The starting design is a 125-residue nanobody set against a putative transcriptional repressor from Vitreoscilla.

Target: MTTAINRAIEIAGSQAKLAKAIGKTKQTVHSYVKGYIQIAPSTALDIENVTGVSAADLVFEPLRKNRK

Starting nanobody: QVQLQESGGGLVQAGGSLRLSCAASGRTFSDIIMGWFRKAPGKEREFVAAIFLPKLPTYYADSVKGRFAFSRDNAKNTVYLQMNSLKPEDTAVYYCVAFAEDDDDGDHHIVYTYWGQGTQVTVSS

Computed backbone of the complex, before any changes:
């Protein structure tokens, strides 16, 4: 199963490399992968700018399953 | 707090058109992100369309691309979804959603998500 955040990590090379490219910690990127925190739209745009992965996919994929 | 109010739903024959509106109140949000989801009975919630800030591209689900047009009136804090060439499979409750972020909380932004109560769209064949 390949979520949008995992596709972005693959393109960047690692969680640490993605984190550095978007100005976040590796711990924050790990939290996105686990679904512990929601990817903010502004951060999703940064990820798209670095990786080409759609910001809409990054923001909206989790909302398809969890309404809250 | 932000409150969202959808309107414009109804019953329409296949091939017809409807225009949904979603008005945000409680705060003026010139920089909030707005979107539409829909829920049909027995199906998971489906993304329909979103606008990321006024100057950034609008995103559409493949199933509605070319038929639906999303627009925003910043002065009224309102978004519109023009739905053309409607099909029976478009039948659903349509929900407006809005996102606000903290300005800065250090490493990541806290996201506040607001949902409307929904408006029913029914497309008869």
């Amino acid at each position: 199963m390949t979520t949008a955040i995992n596709r972005a990590i693959e393109i960047a090379g690692s969680q640490a490399k993605l984190a550095k490219a978007i100005g976040k910690t590796k711990q924050t990127v790990h939290s996105y992968v686990k679904g512990y925190i929601q990817i903010a739209p502004s951060t999703a745009l940064d990820i798209e700018n670095v990786t080409g992965v759609s910001a809409a996919d990054l923001v909206f994929e989790p909302l398809r399953k969890n309404r809250k | 707090q932000v409150q969202l109010q959808e309107s414009g739903g109804g019953l329409v024959q296949a091939g017809g058109s409807l225009r949904l509106s979603c008005a945000a109140s409680g705060r003026t949000f010139s920089d909030i992100i707005m979107g539409w989801f829909r829920k049909a009975p027995g199906k998971e919630r489906e993304f329909v369309a979103a606008i990321f800030l006024p100057k950034l591209p609008t995103y559409y689900a493949d199933s509605v691309k070319g038929r639906f047009a999303f627009s925003r009136d910043n002065a009224k804090n309102t978004v519109y979804l023009q739905m053309n060439s409607l099909k029976p499979e478009d039948t659903a409750v349509y929900y407006c959603v809005a996102f606000a972020e903290d300005d800065d909380d250090g490493d990541h932004h806290i996201v506040y998500t607001y949902w409307g109560q929904g408006t029913q769209v029914t497309v008869s064949s």

All structures here, and the effect of every edit, come from computation rather than experiment. Residues are numbered sequentially along each chain, not by an antibody scheme.

The nanobody uses both its framework and its binding loops (CDRs). Its Phe37, Phe47, Ala50, Phe52 and Phe99 gather around target Phe60, on a nonpolar face that includes target Pro41, Leu45, Ala56, Val59 and Leu63. Three binder side chains add hydrogen bonds: Tyr59 to target Glu48, Glu101 to target Ser42, and Asp107 to target Thr25 and Thr28. Each variant is made from, and compared with, the best design so far, called the template.

## Phe99Ile

Phe99, in CDR3, rests against target Val59, Phe60 and Leu63. The Phe99Ile variant is predicted to perform better than the starting design and becomes the template. Isoleucine keeps those partners and adds target Pro41, although binder Phe52 loses target Val59. A compact, branched hydrocarbon probably fits this nonpolar spot better than a flat ring.

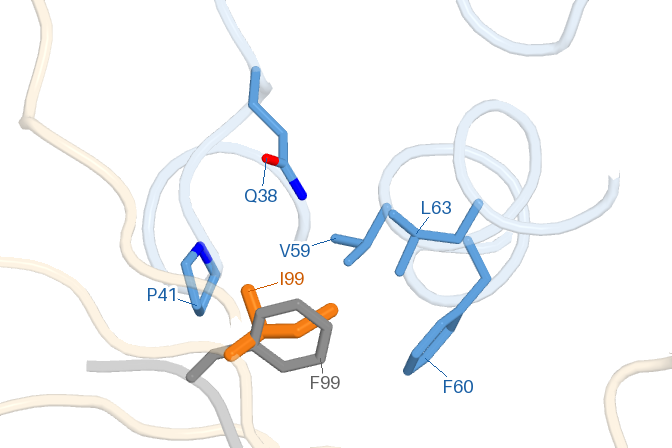
Phe99Ile, with the old side chain in gray, the new one in orange, and target Gln38, Pro41, Val59, Phe60 and Leu63 in blue. Here and below, any dashes link polar atoms that lie close in one sampled model; a bond that most other predictions lack is treated as absent in the text.

## Ile99Asn + Asp107Gln + Val111Asn

In CDR3, Ile99 sits on the nonpolar face, Asp107 hydrogen-bonds to target Lys24, Thr25 and Thr28, and Val111 touches target Gln38 and Ala40. This variant is expected to bind less avidly than the template and is dropped. Asn99 loses target Phe60 and Leu63, Gln107 retains only its backbone bond to target Lys24, and Asn111 keeps only target Ala40. Both lost packing and lost hydrogen bonds could contribute.

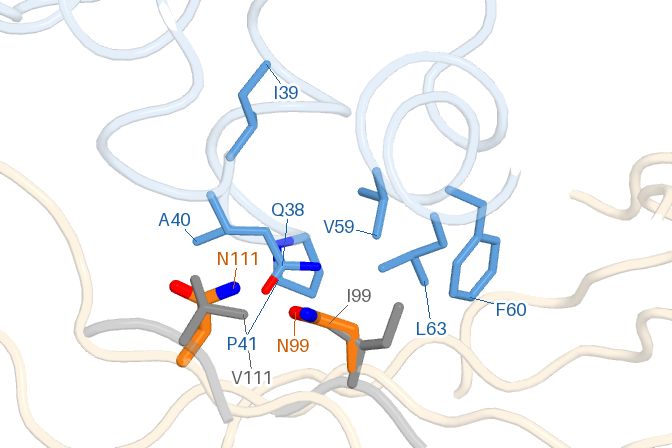
Ile99Asn and Val111Asn beside target Gln38, Ala40, Pro41, Val59, Phe60 and Leu63.

## Tyr59Trp

Tyr59 of CDR2 hydrogen-bonds to target Glu48 and leans on target Ala56. There is reason to expect that Tyr59Trp makes binding neither stronger nor weaker, so tyrosine stays. Tryptophan preserves the bond and reaches target Leu45 and Ala55, while binder Phe52 trades target Ala55 for Ser42. In this setting, the indole NH seems able to stand in for the hydroxyl.

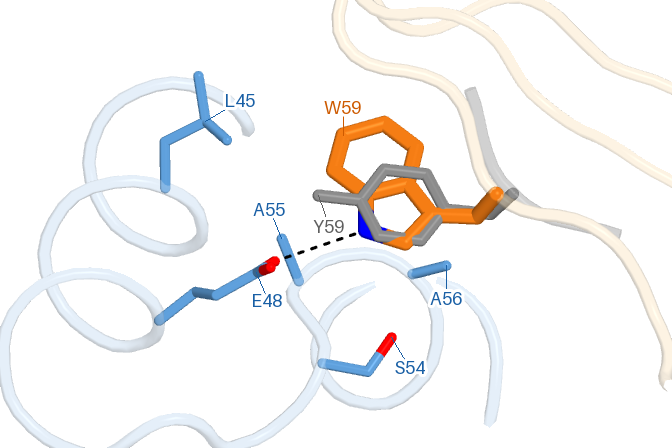
Tyr59Trp near target Leu45, Glu48, Ala55 and Ala56.

## Tyr59Met + Val111Lys + Thr113Tyr

Tyr59 holds target Glu48, while in CDR3 Val111 meets target Gln38 and Ala40, and Thr113 meets target Leu63. As far as predicted binding goes, the combination is severely detrimental and is discarded. The nanobody cannot be placed reliably, so there are no new contacts to interpret. Methionine lacks a hydroxyl and lysine brings charge to a packing site, but the cause remains open.

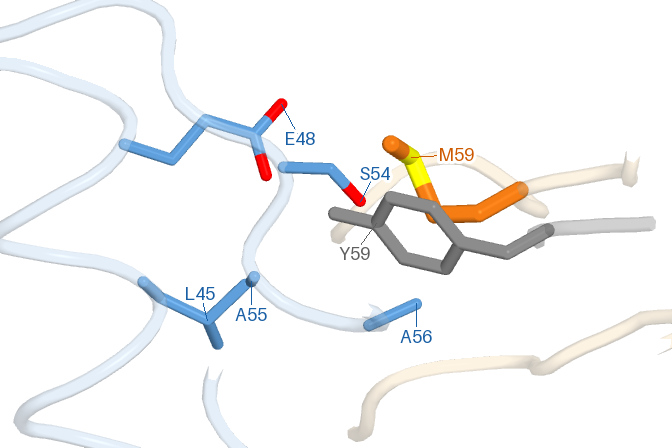
Tyr59Met with target Leu45, Glu48, Ala55 and Ala56.

## His109Gly

His109, in CDR3, lies against target Ala40. The His109Gly variant is predicted to perform on par with the template, which is retained. Glycine makes no lasting contact, suggesting that the histidine's packing is worth little.

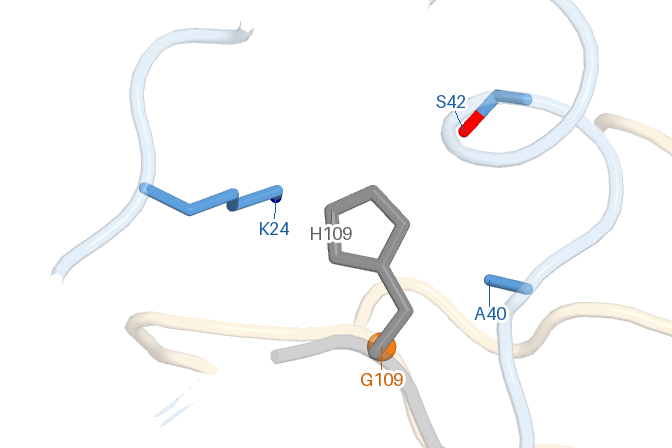
His109Gly near target Lys24, Ala40 and Ser42.

## His109Tyr

The same histidine beside target Ala40 now gives way to a larger ring. The His109Tyr variant is expected to bind about as well as the template and is not adopted. Tyrosine still touches target Ala40, and binder Thr113 gains a hydrogen bond to target Gln38. Position 109 appears to tolerate very different sizes.

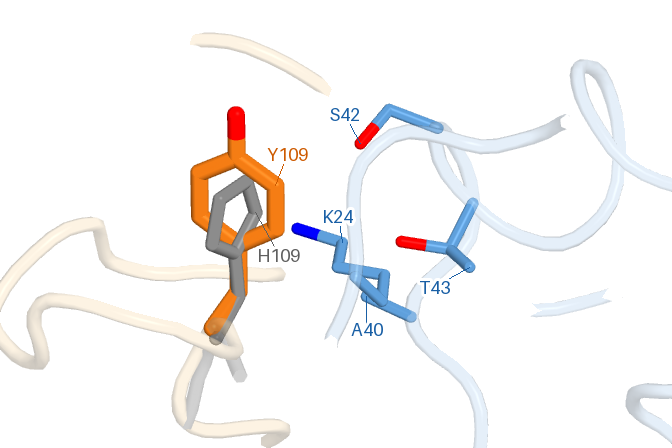
His109Tyr near target Lys24, Ala40, Ser42 and Thr43.

## Asp31Glu

Asp31 of CDR1 only grazes target Pro41 and Ser42. There is reason to expect that Asp31Glu leaves binding much as it is, and the template stands. Glutamate just brushes target Ser42, so the same charge on a longer arm apparently finds nothing new to hold.

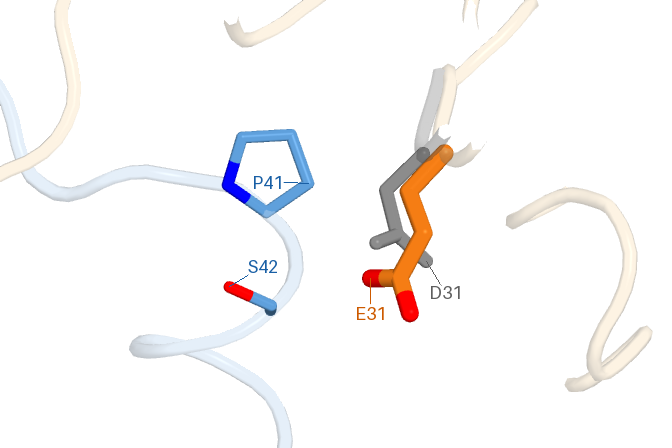
Asp31Glu beside target Pro41 and Ser42.

## Leu56Gly

Leu56, in CDR2, has no consistent contact with the target. For predicted binding, Leu56Gly is beneficial, and it enters the template. Glycine makes no steady contact either, but binder Pro57 now meets target Leu45, while binder Ile33 loses target Val59. The gain looks indirect: glycine allows more backbone angles and may let the loop settle differently.

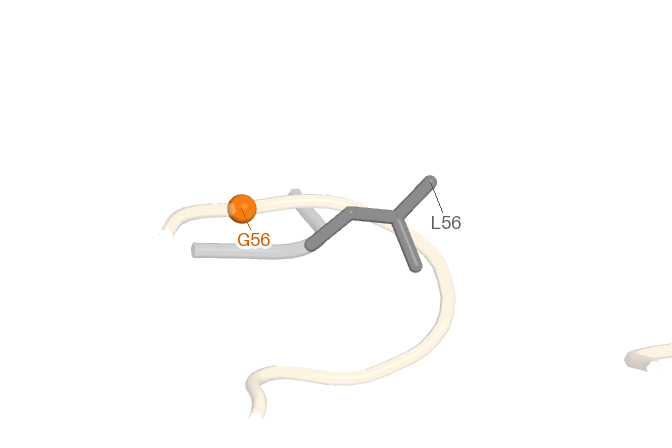
Leu56Gly, with no target residue near enough to draw.

## Gly35Val + Tyr59Gln + Glu101Tyr

Gly35 of CDR1 skims target Phe60, Tyr59 bonds to target Glu48, and Glu101 of CDR3 bonds to the backbone and side chain of target Ser42. This variant is predicted to perform far worse than the template and is set aside. The nanobody shifts, those hydrogen bonds vanish, and binder Phe37 leaves target Phe60, Leu63 and Arg64. Binder Asp31 takes over bonding to target Ser42, apparently without making up the loss. No single edit can be blamed.

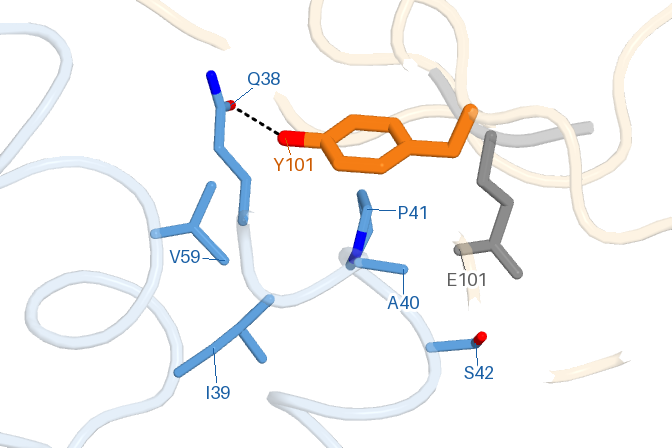
Glu101Tyr beside target Ala40, Pro41, Ser42 and Val59.

## Gly35Trp + Asp107Tyr

Gly35 lies just within reach of target Phe60, and Asp107 ties CDR3 to target Lys24, Thr25 and Thr28. The variant is expected to bind far less avidly than the template and is dropped. Trp35 reaches target Phe60 and Leu63, but binder Phe37 and Val97 lose contacts there, and Tyr107 has no stable partner. Tryptophan may crowd its neighbors, and tyrosine probably cannot reproduce the bonds of a short carboxylate.

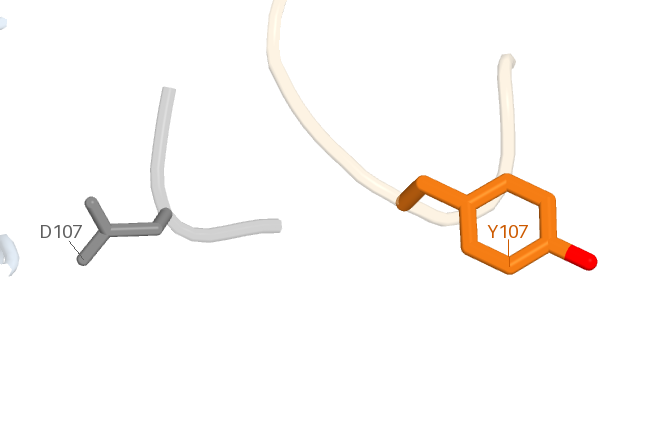
Asp107Tyr, with the old binder laid onto the new pose and no target residue in drawing range.

## Ile33Ala + Pro57Ala

Ile33 of CDR1 touches target Pro41 and Phe60, and Pro57 of CDR2 touches target Leu45. There is reason to expect that this pair makes binding stronger, and both edits are carried forward. Ala33 keeps both partners, while Ala57 only grazes target Leu45. Binder Phe52 gains target Ala56 and Val59, and binder Asp31 gains target Ser42. Together, the smaller residues may give the Phe52 ring room to seat itself.

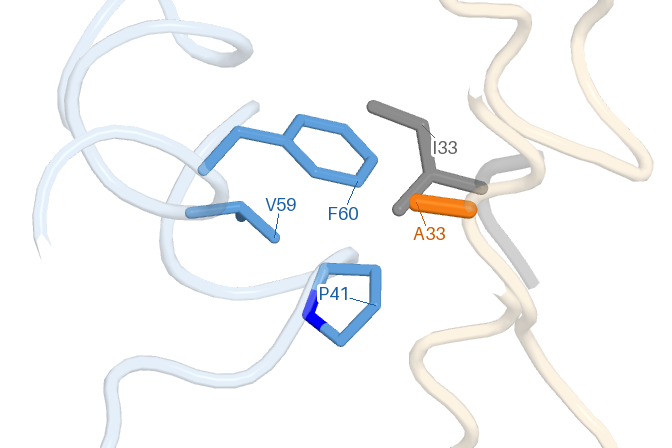
Ile33Ala beside target Pro41, Val59 and Phe60.

## Asp31Thr + Ala50Ile + Ile99Thr

Asp31 touches target Ser42, Ala50 of CDR2 touches target Phe60, and Ile99 spans target Pro41, Val59, Phe60 and Leu63. For modelled binding, the combination is strongly detrimental, so it is not kept. Thr31 adds target Pro41 and Ile50 adds target Ala56, but Thr99 loses target Leu63, and binder Phe47 and Phe52 part from target Phe60. Bulk at position 50 and polarity at 99 are both plausible causes.

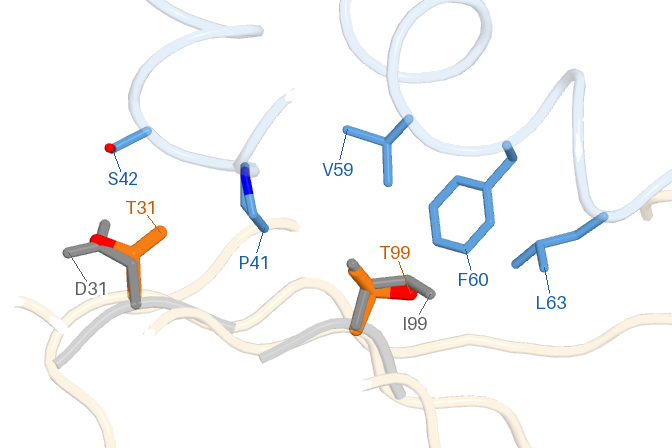
Ile99Thr and Asp31Thr with target Pro41, Ser42, Val59, Phe60 and Leu63.

## Ile32Ala + Pro54Ser + Lys55Thr

Ile32 of CDR1 brushes target Pro41. In CDR2, Pro54 has no regular partner and Lys55 grazes target Leu45. The variant is predicted to perform better than the template and replaces it. Ala32 makes no steady contact, Ser54 and Thr55 only skim target Leu45, and binder Asp31 and Phe52 lose target Ser42 and Phe60, respectively. These contacts do not explain the gain, which may involve loop shape.

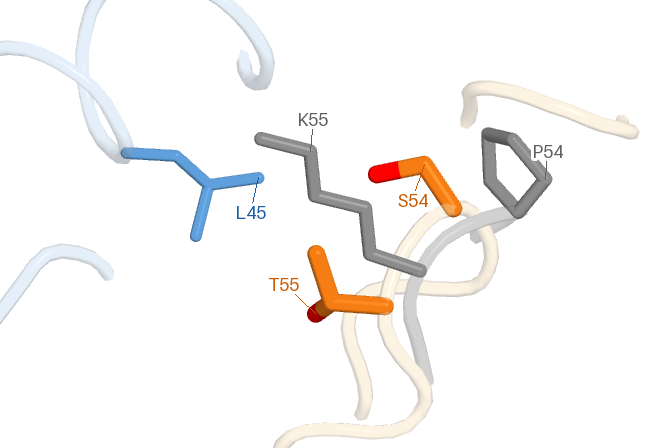
Lys55Thr and Pro54Ser near target Leu45.

## Gly35Ala + Phe52Pro + Val111Gln

Gly35 borders target Phe60, Phe52 of CDR2 covers target Pro41, Leu45, Ala55, Ala56 and Val59, and Val111 touches target Gln38 and Ala40. This variant is expected to bind much less avidly than the template and is discarded. Ala35 meets target Phe60 and Gln111 hydrogen-bonds to both of valine's partners, but Pro52 retains only target Ala55 and Ala56. Losing the broad aromatic ring may outweigh the new bonds, although that edit is not tested alone.

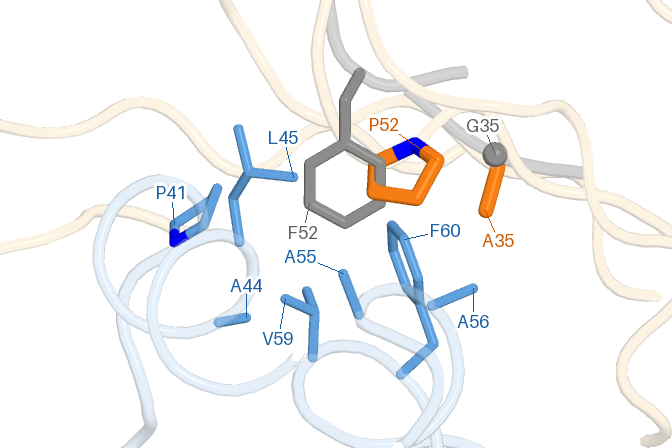
Phe52Pro and Gly35Ala with target Pro41, Leu45, Ala55, Ala56, Val59 and Phe60.

## Gly35Leu

Gly35, with its faint contact to target Phe60, now changes by itself. There is reason to expect that Gly35Leu neither strengthens nor weakens binding, and glycine stays. Leucine presses against target Phe60, but binder Ala33, Ala50 and Val97 lose that ring, seemingly an even trade. Merely having a side chain here therefore seems insufficient to explain the earlier losses.

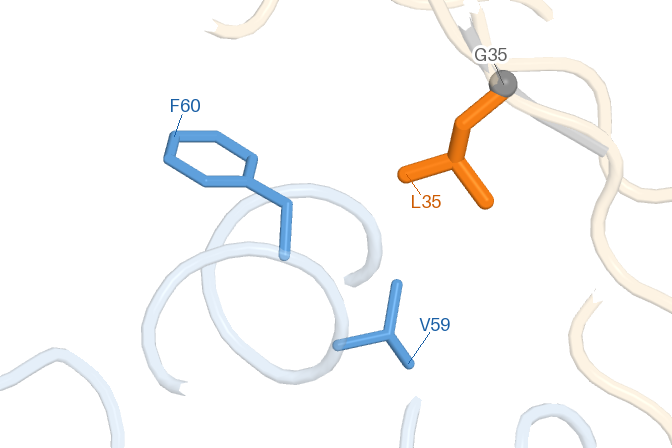
Gly35Leu beside target Val59 and Phe60.

## Tyr59Trp revisited

Tyr59 still bonds to target Glu48 and touches target Ala56, but CDR1 and CDR2 have changed since this edit first appeared. As far as predicted binding goes, Tyr59Trp is now detrimental and is not adopted. Tryptophan touches only target Ala56, and the hydrogen bond is gone. The edited loops may no longer support a ring orientation that reaches target Glu48, so a result on one template need not transfer to another.

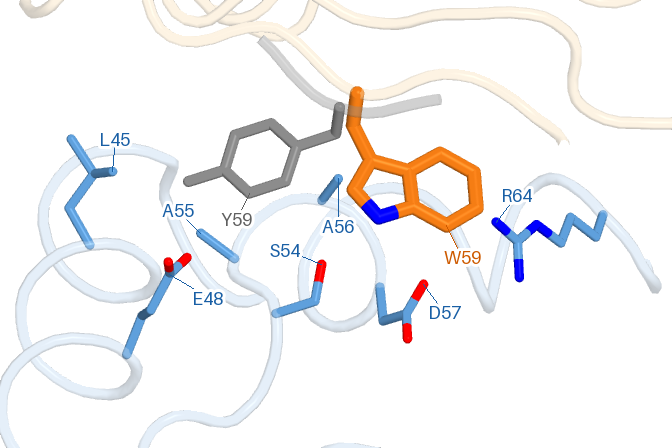
Tyr59Trp with target Leu45, Glu48, Ala56, Asp57 and Arg64.

## Ala50Arg + Asp107Gly

Ala50 sits against target Phe60, and Asp107 bonds to target Lys24, Thr25 and Thr28. The variant is predicted to perform far worse than the template and is dropped. Arg50 touches target Ala56 and Phe60 and forms a salt bridge with target Asp57. However, Gly107 holds nothing, and binder Phe37 loses target Phe60, Leu63 and Arg64. Crowding by arginine, loss of the aspartate's bonds, or both probably outweigh the new charge pair.

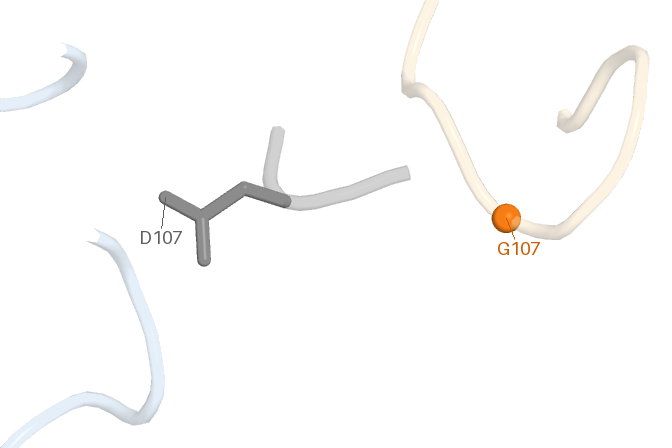
Asp107Gly, with the old binder overlaid on the new pose and no target residue close enough to show.

## What this target wants

The best design carries Ile32Ala + Ile33Ala + Pro54Ser + Lys55Thr + Leu56Gly + Pro57Ala + Phe99Ile. It is predicted to bind far better than the starting design, and its interface is modelled with confidence.

Final nanobody: QVQLQESGGGLVQAGGSLRLSCAASGRTFSDAAMGWFRKAPGKEREFVAAIFLSTGATYYADSVKGRFAFSRDNAKNTVYLQMNSLKPEDTAVYYCVAIAEDDDDGDHHIVYTYWGQGTQVTVSS

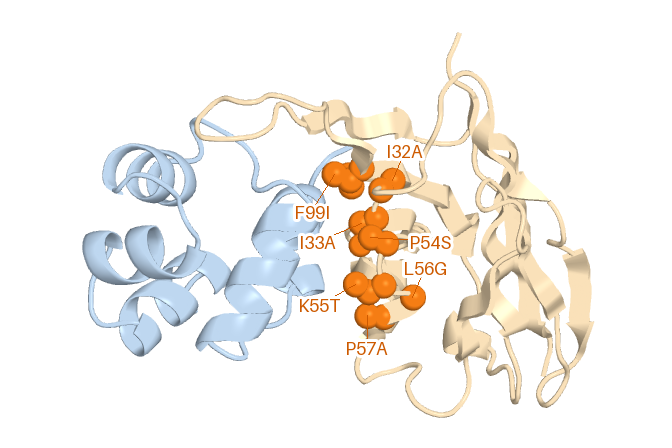
The final complex, with the target in pale blue, the binder in pale orange, and side chains that differ from the start as orange spheres.

The predictions favor a close-fitting nonpolar cradle for target Phe60 and Leu63, built from binder Phe37, Phe47, Ala50, Val97, Ile99 and Trp115, with Phe52 covering the adjoining surface. Position 99 prefers isoleucine to phenylalanine. They also favor keeping the binder's polar anchors: tyrosine at 59 for target Glu48, glutamate at 101 for target Ser42, and aspartate at 107 for target Thr25 and Thr28. Nearby, small residues suit binder positions 32, 33 and 54 to 57, though only Gly56 is tested alone. Position 109 is permissive, and 31 accepts either acid.

The changes to avoid are polar residues at 99, bulk at 50, proline at 52, and replacement of the anchors. Most of these warnings rest on combined edits, as does the case for keeping valine at 111. Throughout, a new hydrogen bond or salt bridge brings no net predicted benefit when the nonpolar packing around it comes apart.